Scientist: The binder covers a largely helical, nonpolar patch, edged by strand and loop residues, on an SCP-2 family sterol carrier protein from an Actinomycetes bacterium.

The target sequence is: MDIRAFFESLPAKADPADIAGIDNTYCFVIENTGTWNVTIRDSSVTVGEGEAAADTTFRLSAETFEKLADGKQNPMMAYMTGKLKVEGDLGAATKLQHLF

The starting minibinder, of 82 residues, is: SRMERYREKAKFLEIALETGEYDEIAEELFERAEELYEDFLEYVRENPGVSPRLERELRRLFRKVFRLAERAVRRRRRRARQ

Co-folded model of the target and the binder:
Amino acid sequence: MDIRAFFESLPAKADPADIAGIDNTYCFVIENTGTWNVTIRDSSVTVGEGEAAADTTFRLSAETFEKLADGKQNPMMAYMTGKLKVEGDLGAATKLQHLF
Amino acid sequence: SRMERYREKAKFLEIALETGEYDEIAEELFERAEELYEDFLEYVRENPGVSPRLERELRRLFRKVFRLAERAVRRRRRRARQ
């Protein structure tokens, strides 16, 4: 999968109904690949590249990210097994599956 | 510290289970919570210097996690019968 293209497409692909009521910022640090920042607010998604202050930061391998995005890996199970590291607001973190 | 890691994981389980958004894997989460709790108990047994107050706090948190996990399993089973 092209991870950069995934993040660039998020604003157009996100279903407003799936993200309604979410007002959170996220940072994805994907090992050996890149860092993206994602804002979900007003039933919309905006994306930037690079490290930014966020409510929650996710740290993971490219492989784990691809599995999450393909629906082949539940994010809570990835966390419990050490494949996904989560820093910051845990409540905001539970909403991760709304992005995939 | 290892005690803080137990607290963080148990707290995240509590929050996730309260949302109802992870009911599809509730039985798997229950199993992971049981494993985490057993690991915590063994750690405390092997480390008698841990704070009794912190140990009591974690036992209460795990008790709540198990109660929430049981509720999540029951919700999933009701949906599966429909």

Colleague: Every structure and binding effect we discuss is inferred by computation, not observed. Each variant is built on and compared with the best design so far, the template.

Scientist: In binder helix 1, F12 touches target M76, Y79, V86, L90, A93 and T94, and L13 touches target M76 and M80. E28, in helix 2, meets target M77. What does F12W/L13F/E28Y do?

Colleague: It is predicted to be severely damaging, and no reliable binding pose emerges. The larger rings may crowd the interface, but their effects can't be separated.

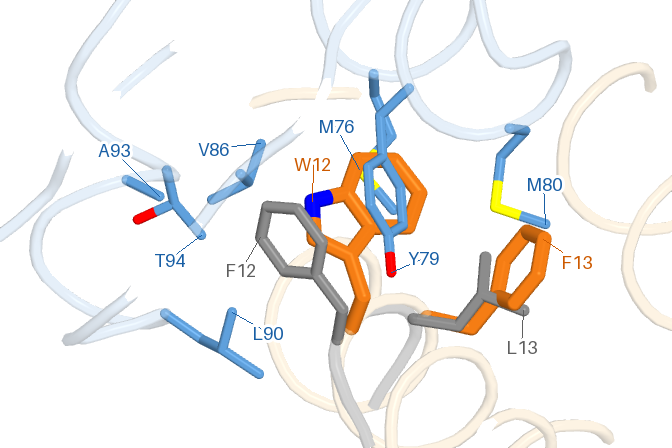
F12W and L13F overlaid on the template's pose, with old side chains gray, new ones orange, and target residues, including M76, Y79 and M80, blue. Only one of the repeated predictions is pictured each time, with dashes for its possible hydrogen bonds; the text follows the consensus of the predictions, so the two can differ.

Scientist: And E21M/Y22F/L29I? In the binder's loop, E21 forms a salt bridge with target K95 and hydrogen bonds with Q97 and H98. Y22 lies against target M76, T94 and Q97 and hydrogen-bonds to T94's backbone. L29, in helix 2, covers target M76 and M77.

Colleague: The modelled interface deteriorates sharply, leaving the binder's placement uncertain. Losing the carboxylate and hydroxyl plausibly removes the loop's polar anchors, though L29I may contribute.

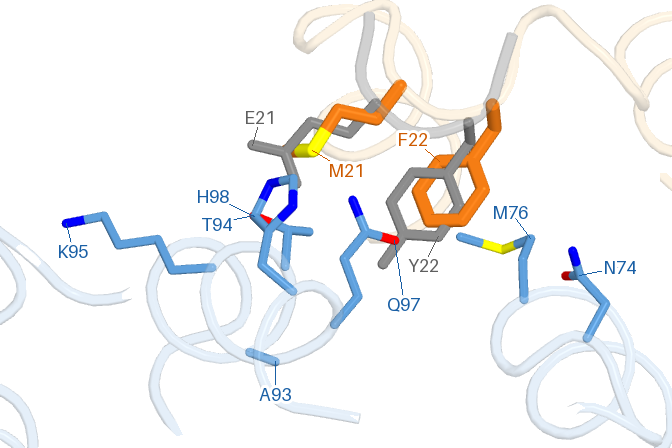
Y22F and E21M near target T94, K95, Q97 and H98.

Scientist: Binder K9, in helix 1, rests on target Y79. How does K9W fare?

Colleague: It is computed to be highly unfavorable, with no convincing pose. A rigid indole may not fit where flexible lysine does.

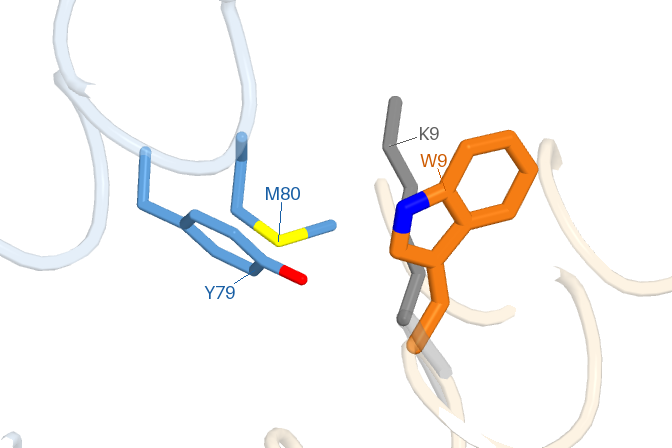
K9W beside target Y79 and M80.

Scientist: Take E8M/Y22A/I25A. Besides Y22, it changes E8 in helix 1, which grazes target Y79, V86 and L90, and loop residue I25, which contacts target N74 and M77.

Colleague: That is predicted to destabilize the complex greatly, and the binder finds no clear position. The alanines probably strip away loop packing, although no mutation is isolated.

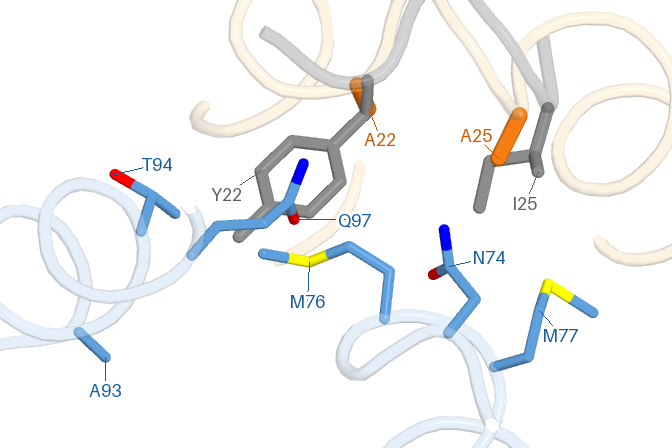
Y22A and I25A with target N74, M76, M77 and T94.

Scientist: What about Y22D alone, replacing the ring that lies on target M76, T94 and Q97?

Colleague: It is predicted to be damaging, and the pose becomes uncertain. Aspartate is likely too short to reach the target backbone and too polar to cover methionine.

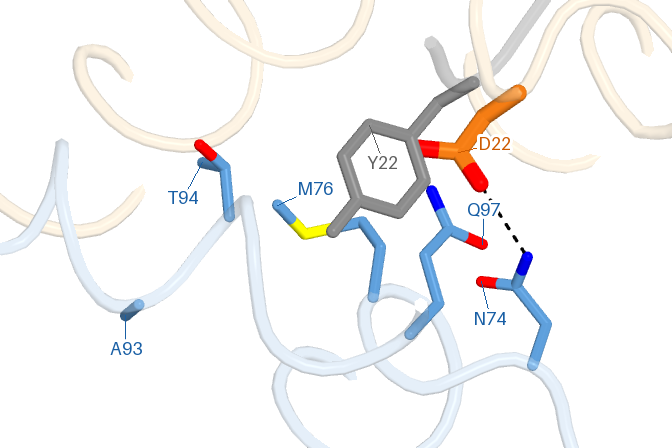
Y22D near target M76, T94 and Q97.

Scientist: Binder F30, in helix 2, makes no consistent contact with the target. What happens with F30Y?

Colleague: It is predicted to be advantageous and enters the template. Y30 has no consistent contact either, so the contacts don't explain the gain.

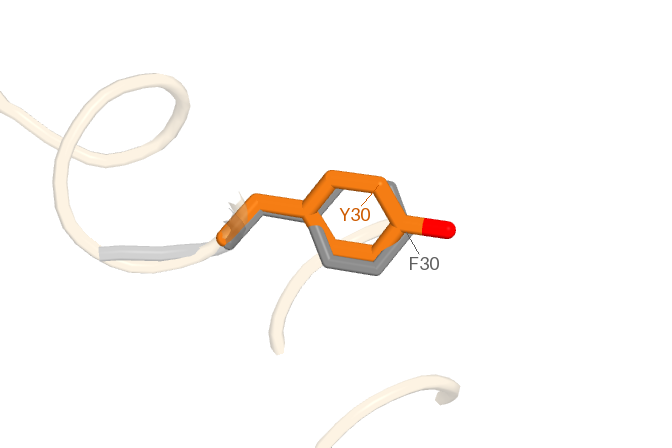
F30Y, with no target residue near enough to draw.

Scientist: How about I25N, where the binder's loop meets target N74 and M77?

Colleague: The modelled interface deteriorates badly, with no dependable pose. An amide is presumably a poor substitute for branched hydrocarbon against methionine.

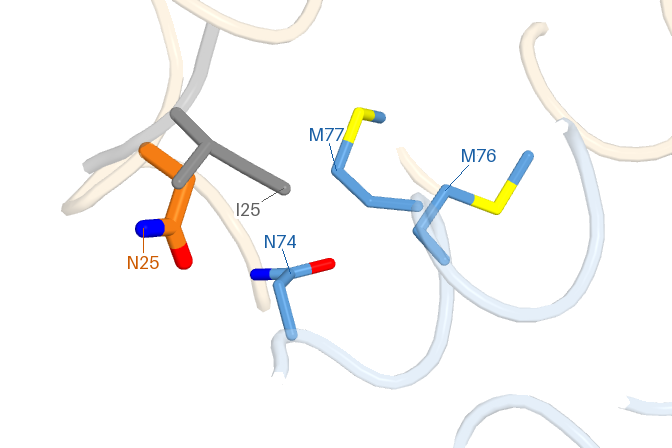
I25N beside target N74, M76 and M77.

Scientist: Binder L13 sits against target M76 and M80. What does L13W do?

Colleague: It is computed to be strongly unfavorable, and the binder can't be placed reliably. Tryptophan is hydrophobic too, so size or shape is the likelier problem.

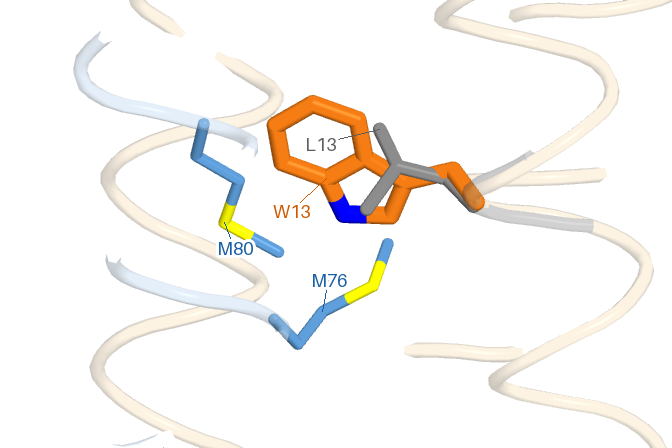
L13W with target M76 and M80.

Scientist: Consider L13K/E21I/Y22K. It changes that leucine, the glutamate paired with target K95, and the tyrosine bonded to target T94.

Colleague: Together they are predicted to be very damaging, and no clear pose remains. Putting charges against methionines while removing a salt bridge probably mismatches both kinds of surface.

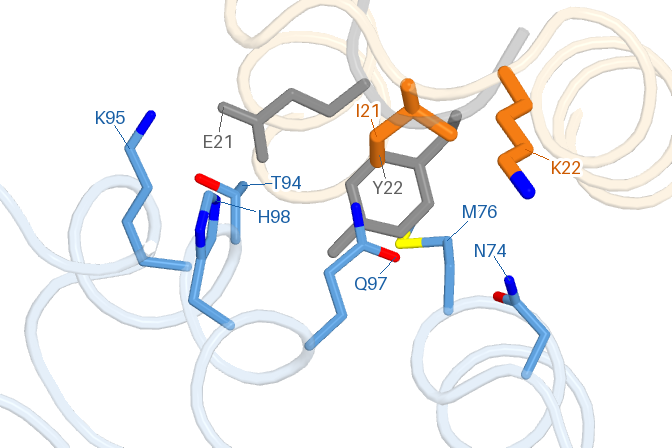
Y22K and E21I overlaid on the template's pose, near target M76, T94 and K95.

Scientist: R32, in binder helix 2, leans on target M77 and M80. What about R32A?

Colleague: It is predicted to stabilize the complex and is carried forward. A32 touches only target M80. Alanine favors helices and may avoid the cost of holding a long, charged side chain beside methionines.

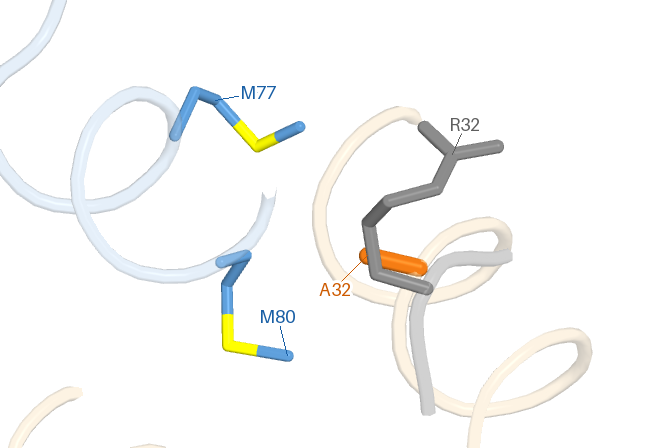
R32A beside target M77 and M80.

Scientist: And F12A/I15N/Y22F? F12 spans the nonpolar patch, I15 in helix 1 touches target L90, and Y22 bonds to target T94's backbone.

Colleague: The combination is computed to be very unfavorable, without a trustworthy pose. Lost hydrophobic packing and the missing hydroxyl could both contribute.

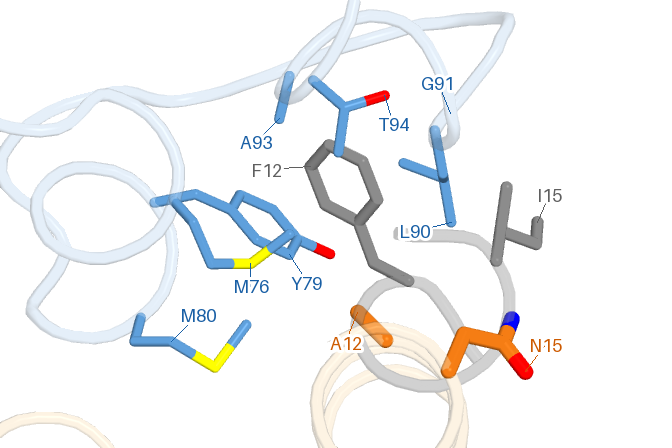
F12A and I15N with target M76, Y79, L90 and T94.

Scientist: Binder K9 now touches target Y79 and M80 and hydrogen-bonds to M80's backbone. What does K9R/F12Y/L29R do, with F12 on the nonpolar patch and L29 on target M76 and M77?

Colleague: The modelled interface deteriorates severely, and placement is unresolved. Burying a hydroxyl at position 12 or a charge at 29 may be costly; arginine's own effect at 9 is unknown.

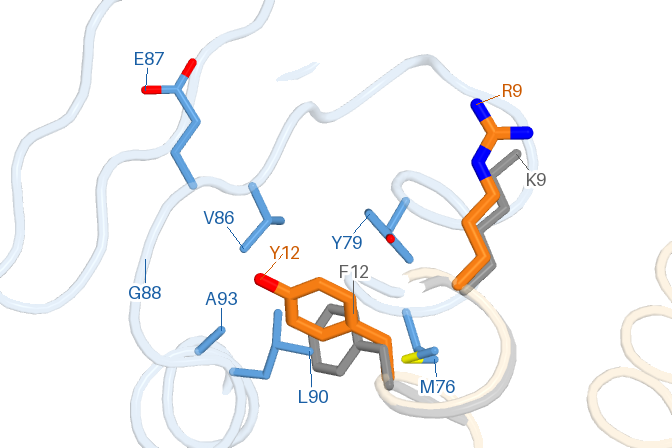
F12Y and K9R overlaid on the template's pose, near target M76, Y79, V86 and L90.

Scientist: A16, in binder helix 1, contacts target M76. How does A16S fare?

Colleague: It is predicted to be highly damaging, although S16 still touches target M76. Its hydroxyl may be buried without a partner, and serine also favors helices less.

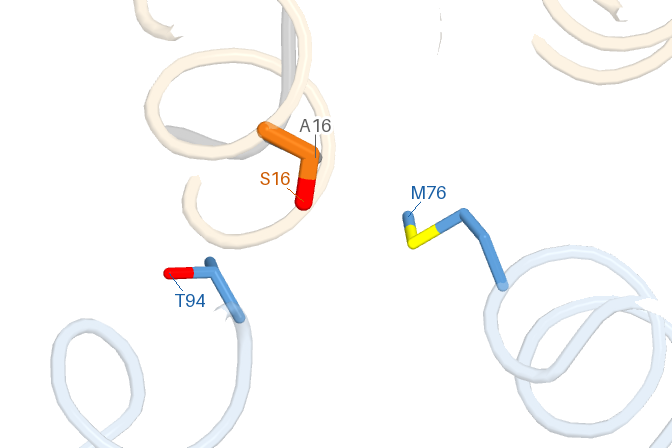
A16S beside target M76 and T94.

Scientist: What about E8R/K11E/L17F in helix 1? E8 skims target Y79, V86 and L90, K11 brushes target L90, and L17 has no lasting contact.

Colleague: This variant is computed to be favorable and becomes the template. R8 hydrogen-bonds to the backbone of target V86 and G88 and lies along L90. E11 still only brushes target L90, and F17 makes no regular contact. Binder I15 gains target G91 and T94, and binder Y22 regains packing against T94. Arginine's reach to the backbone is a plausible explanation, but no variant isolates it.

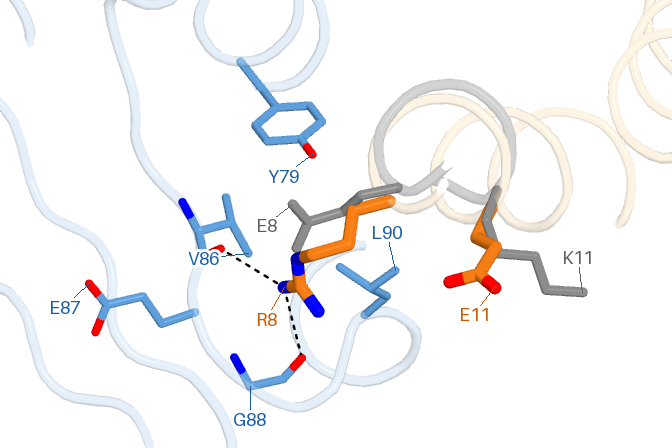
E8R and K11E near target V86, G88 and L90.

Scientist: Binder Y22 now touches target N74, M76, T94 and Q97, keeping its hydrogen bond. What does Y22R do?

Colleague: It is predicted to destabilize the complex. R22 retains only target Q97, binder L13 loses target M76, and binder E21 loses its backbone hydrogen bond to target Q97. Arginine apparently can't reproduce tyrosine's ring packing and well-placed hydroxyl.

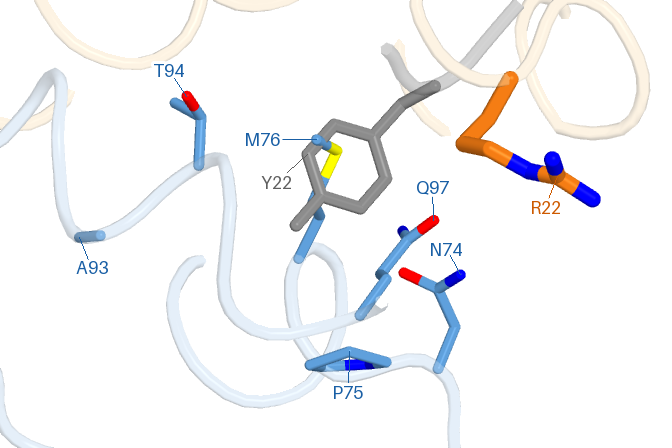
Y22R with target N74, M76, T94 and Q97.

Scientist: And F12L, replacing the ring among target M76, Y79, V86, L90, A93 and T94?

Colleague: The modelled interface deteriorates. L12 misses target V86 and A93, binder L13 and A16 lose target M76, and binder I15 loses target G91. Leucine probably fills this space less completely.

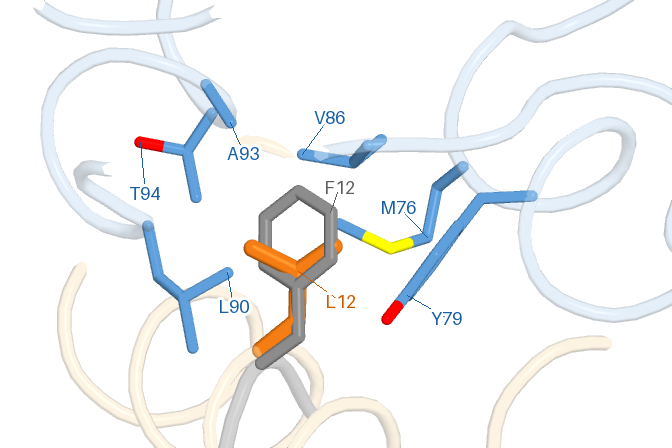
F12L among target M76, Y79, V86, L90 and A93.

Scientist: What happens with A16V, at the alanine against target M76?

Colleague: It is predicted to be advantageous and joins the template. V16 only lightly touches target M76 and T94. Binder K9 and F12 gain packing against target M80, while F12, L13 and I15 lose target A93, M76 and G91, respectively. Valine may shift the helix slightly, and the contrast with serine suggests a preference for nonpolar side chains.

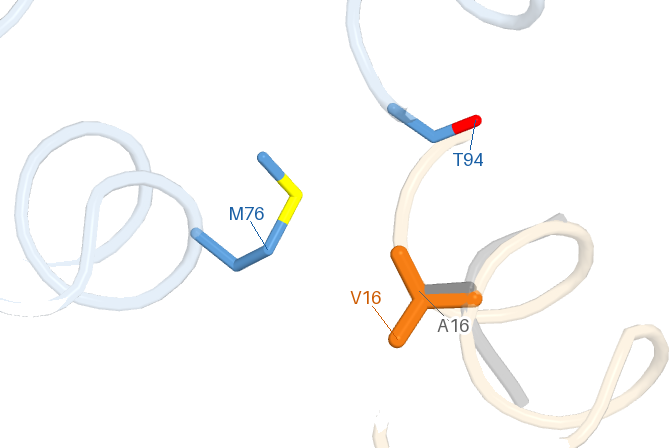
A16V beside target M76 and T94.

Scientist: How about K9Y, where lysine lies on target Y79 and M80 and bonds to M80's backbone?

Colleague: It is computed to be strongly unfavorable, with no credible pose. As with tryptophan, a bulky ring seems a poor replacement for a slender chain ending in an amine.

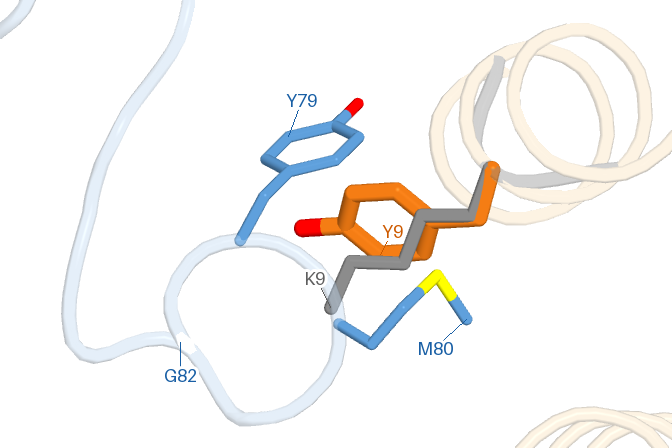
K9Y near target Y79, M80 and G82.

Scientist: And K9Q, starting from those same contacts?

Colleague: It is predicted to be damaging. Q9 keeps target Y79 but loses both packing and hydrogen bonding with M80. Binder F12 trades target M80 for V86 and A93, and binder L13 regains target M76. Glutamine may lack the necessary reach or charge.

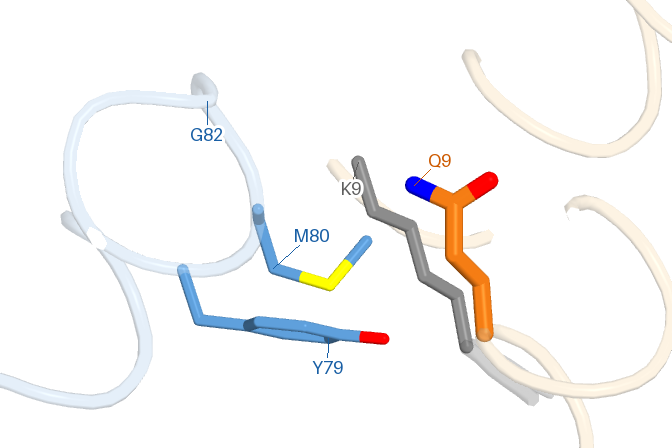
K9Q near target Y79, M80 and G82.

Scientist: Which design comes out best overall?

Colleague: The one carrying E8R/K11E/A16V/L17F/F30Y/R32A. It is computed to be far more favorable than the start, and its interface is confidently modelled.

Its sequence is: SRMERYRRKAEFLEIVFETGEYDEIAEELYEAAEELYEDFLEYVRENPGVSPRLERELRRLFRKVFRLAERAVRRRRRRARQ

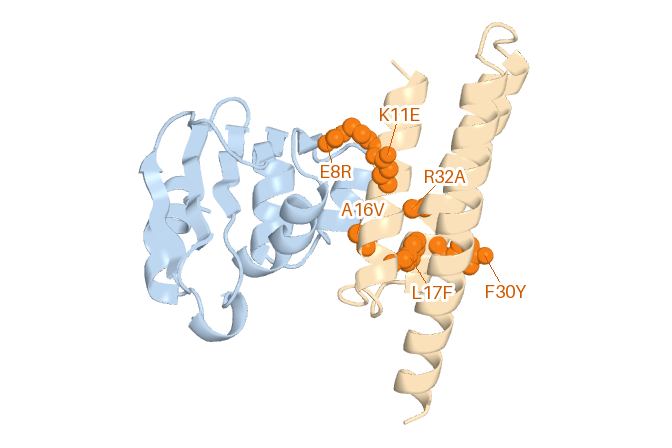
The final complex, with the target pale blue, the binder pale orange, and side chains that differ from the start as orange spheres.

Scientist: So what does this target want from a binder?

Colleague: The predictions favor closely fitted nonpolar cover for target M76, M77, Y79, M80 and L90. On the binder, that means phenylalanine at 12, surrounded by aliphatic L13, I15, I25 and L29, although 15 and 29 are never changed alone. Compact nonpolar residues suit 16 and 32, valine and alanine respectively.

Around that center, they favor polar anchors, mostly to the target's backbone: binder K9 to target M80, binder Y22 to target T94, and possibly binder R8 to target V86 and G88. Binder E21 keeps its salt bridge with target K95, though its separate value is untested. Tyrosine is preferred at binder position 30 for reasons the contacts don't reveal.

In the binder, the predictions argue against aromatic rings or glutamine at 9, leucine at 12, tryptophan at 13, small polar residues at 16 or 25, and charged replacements for Y22.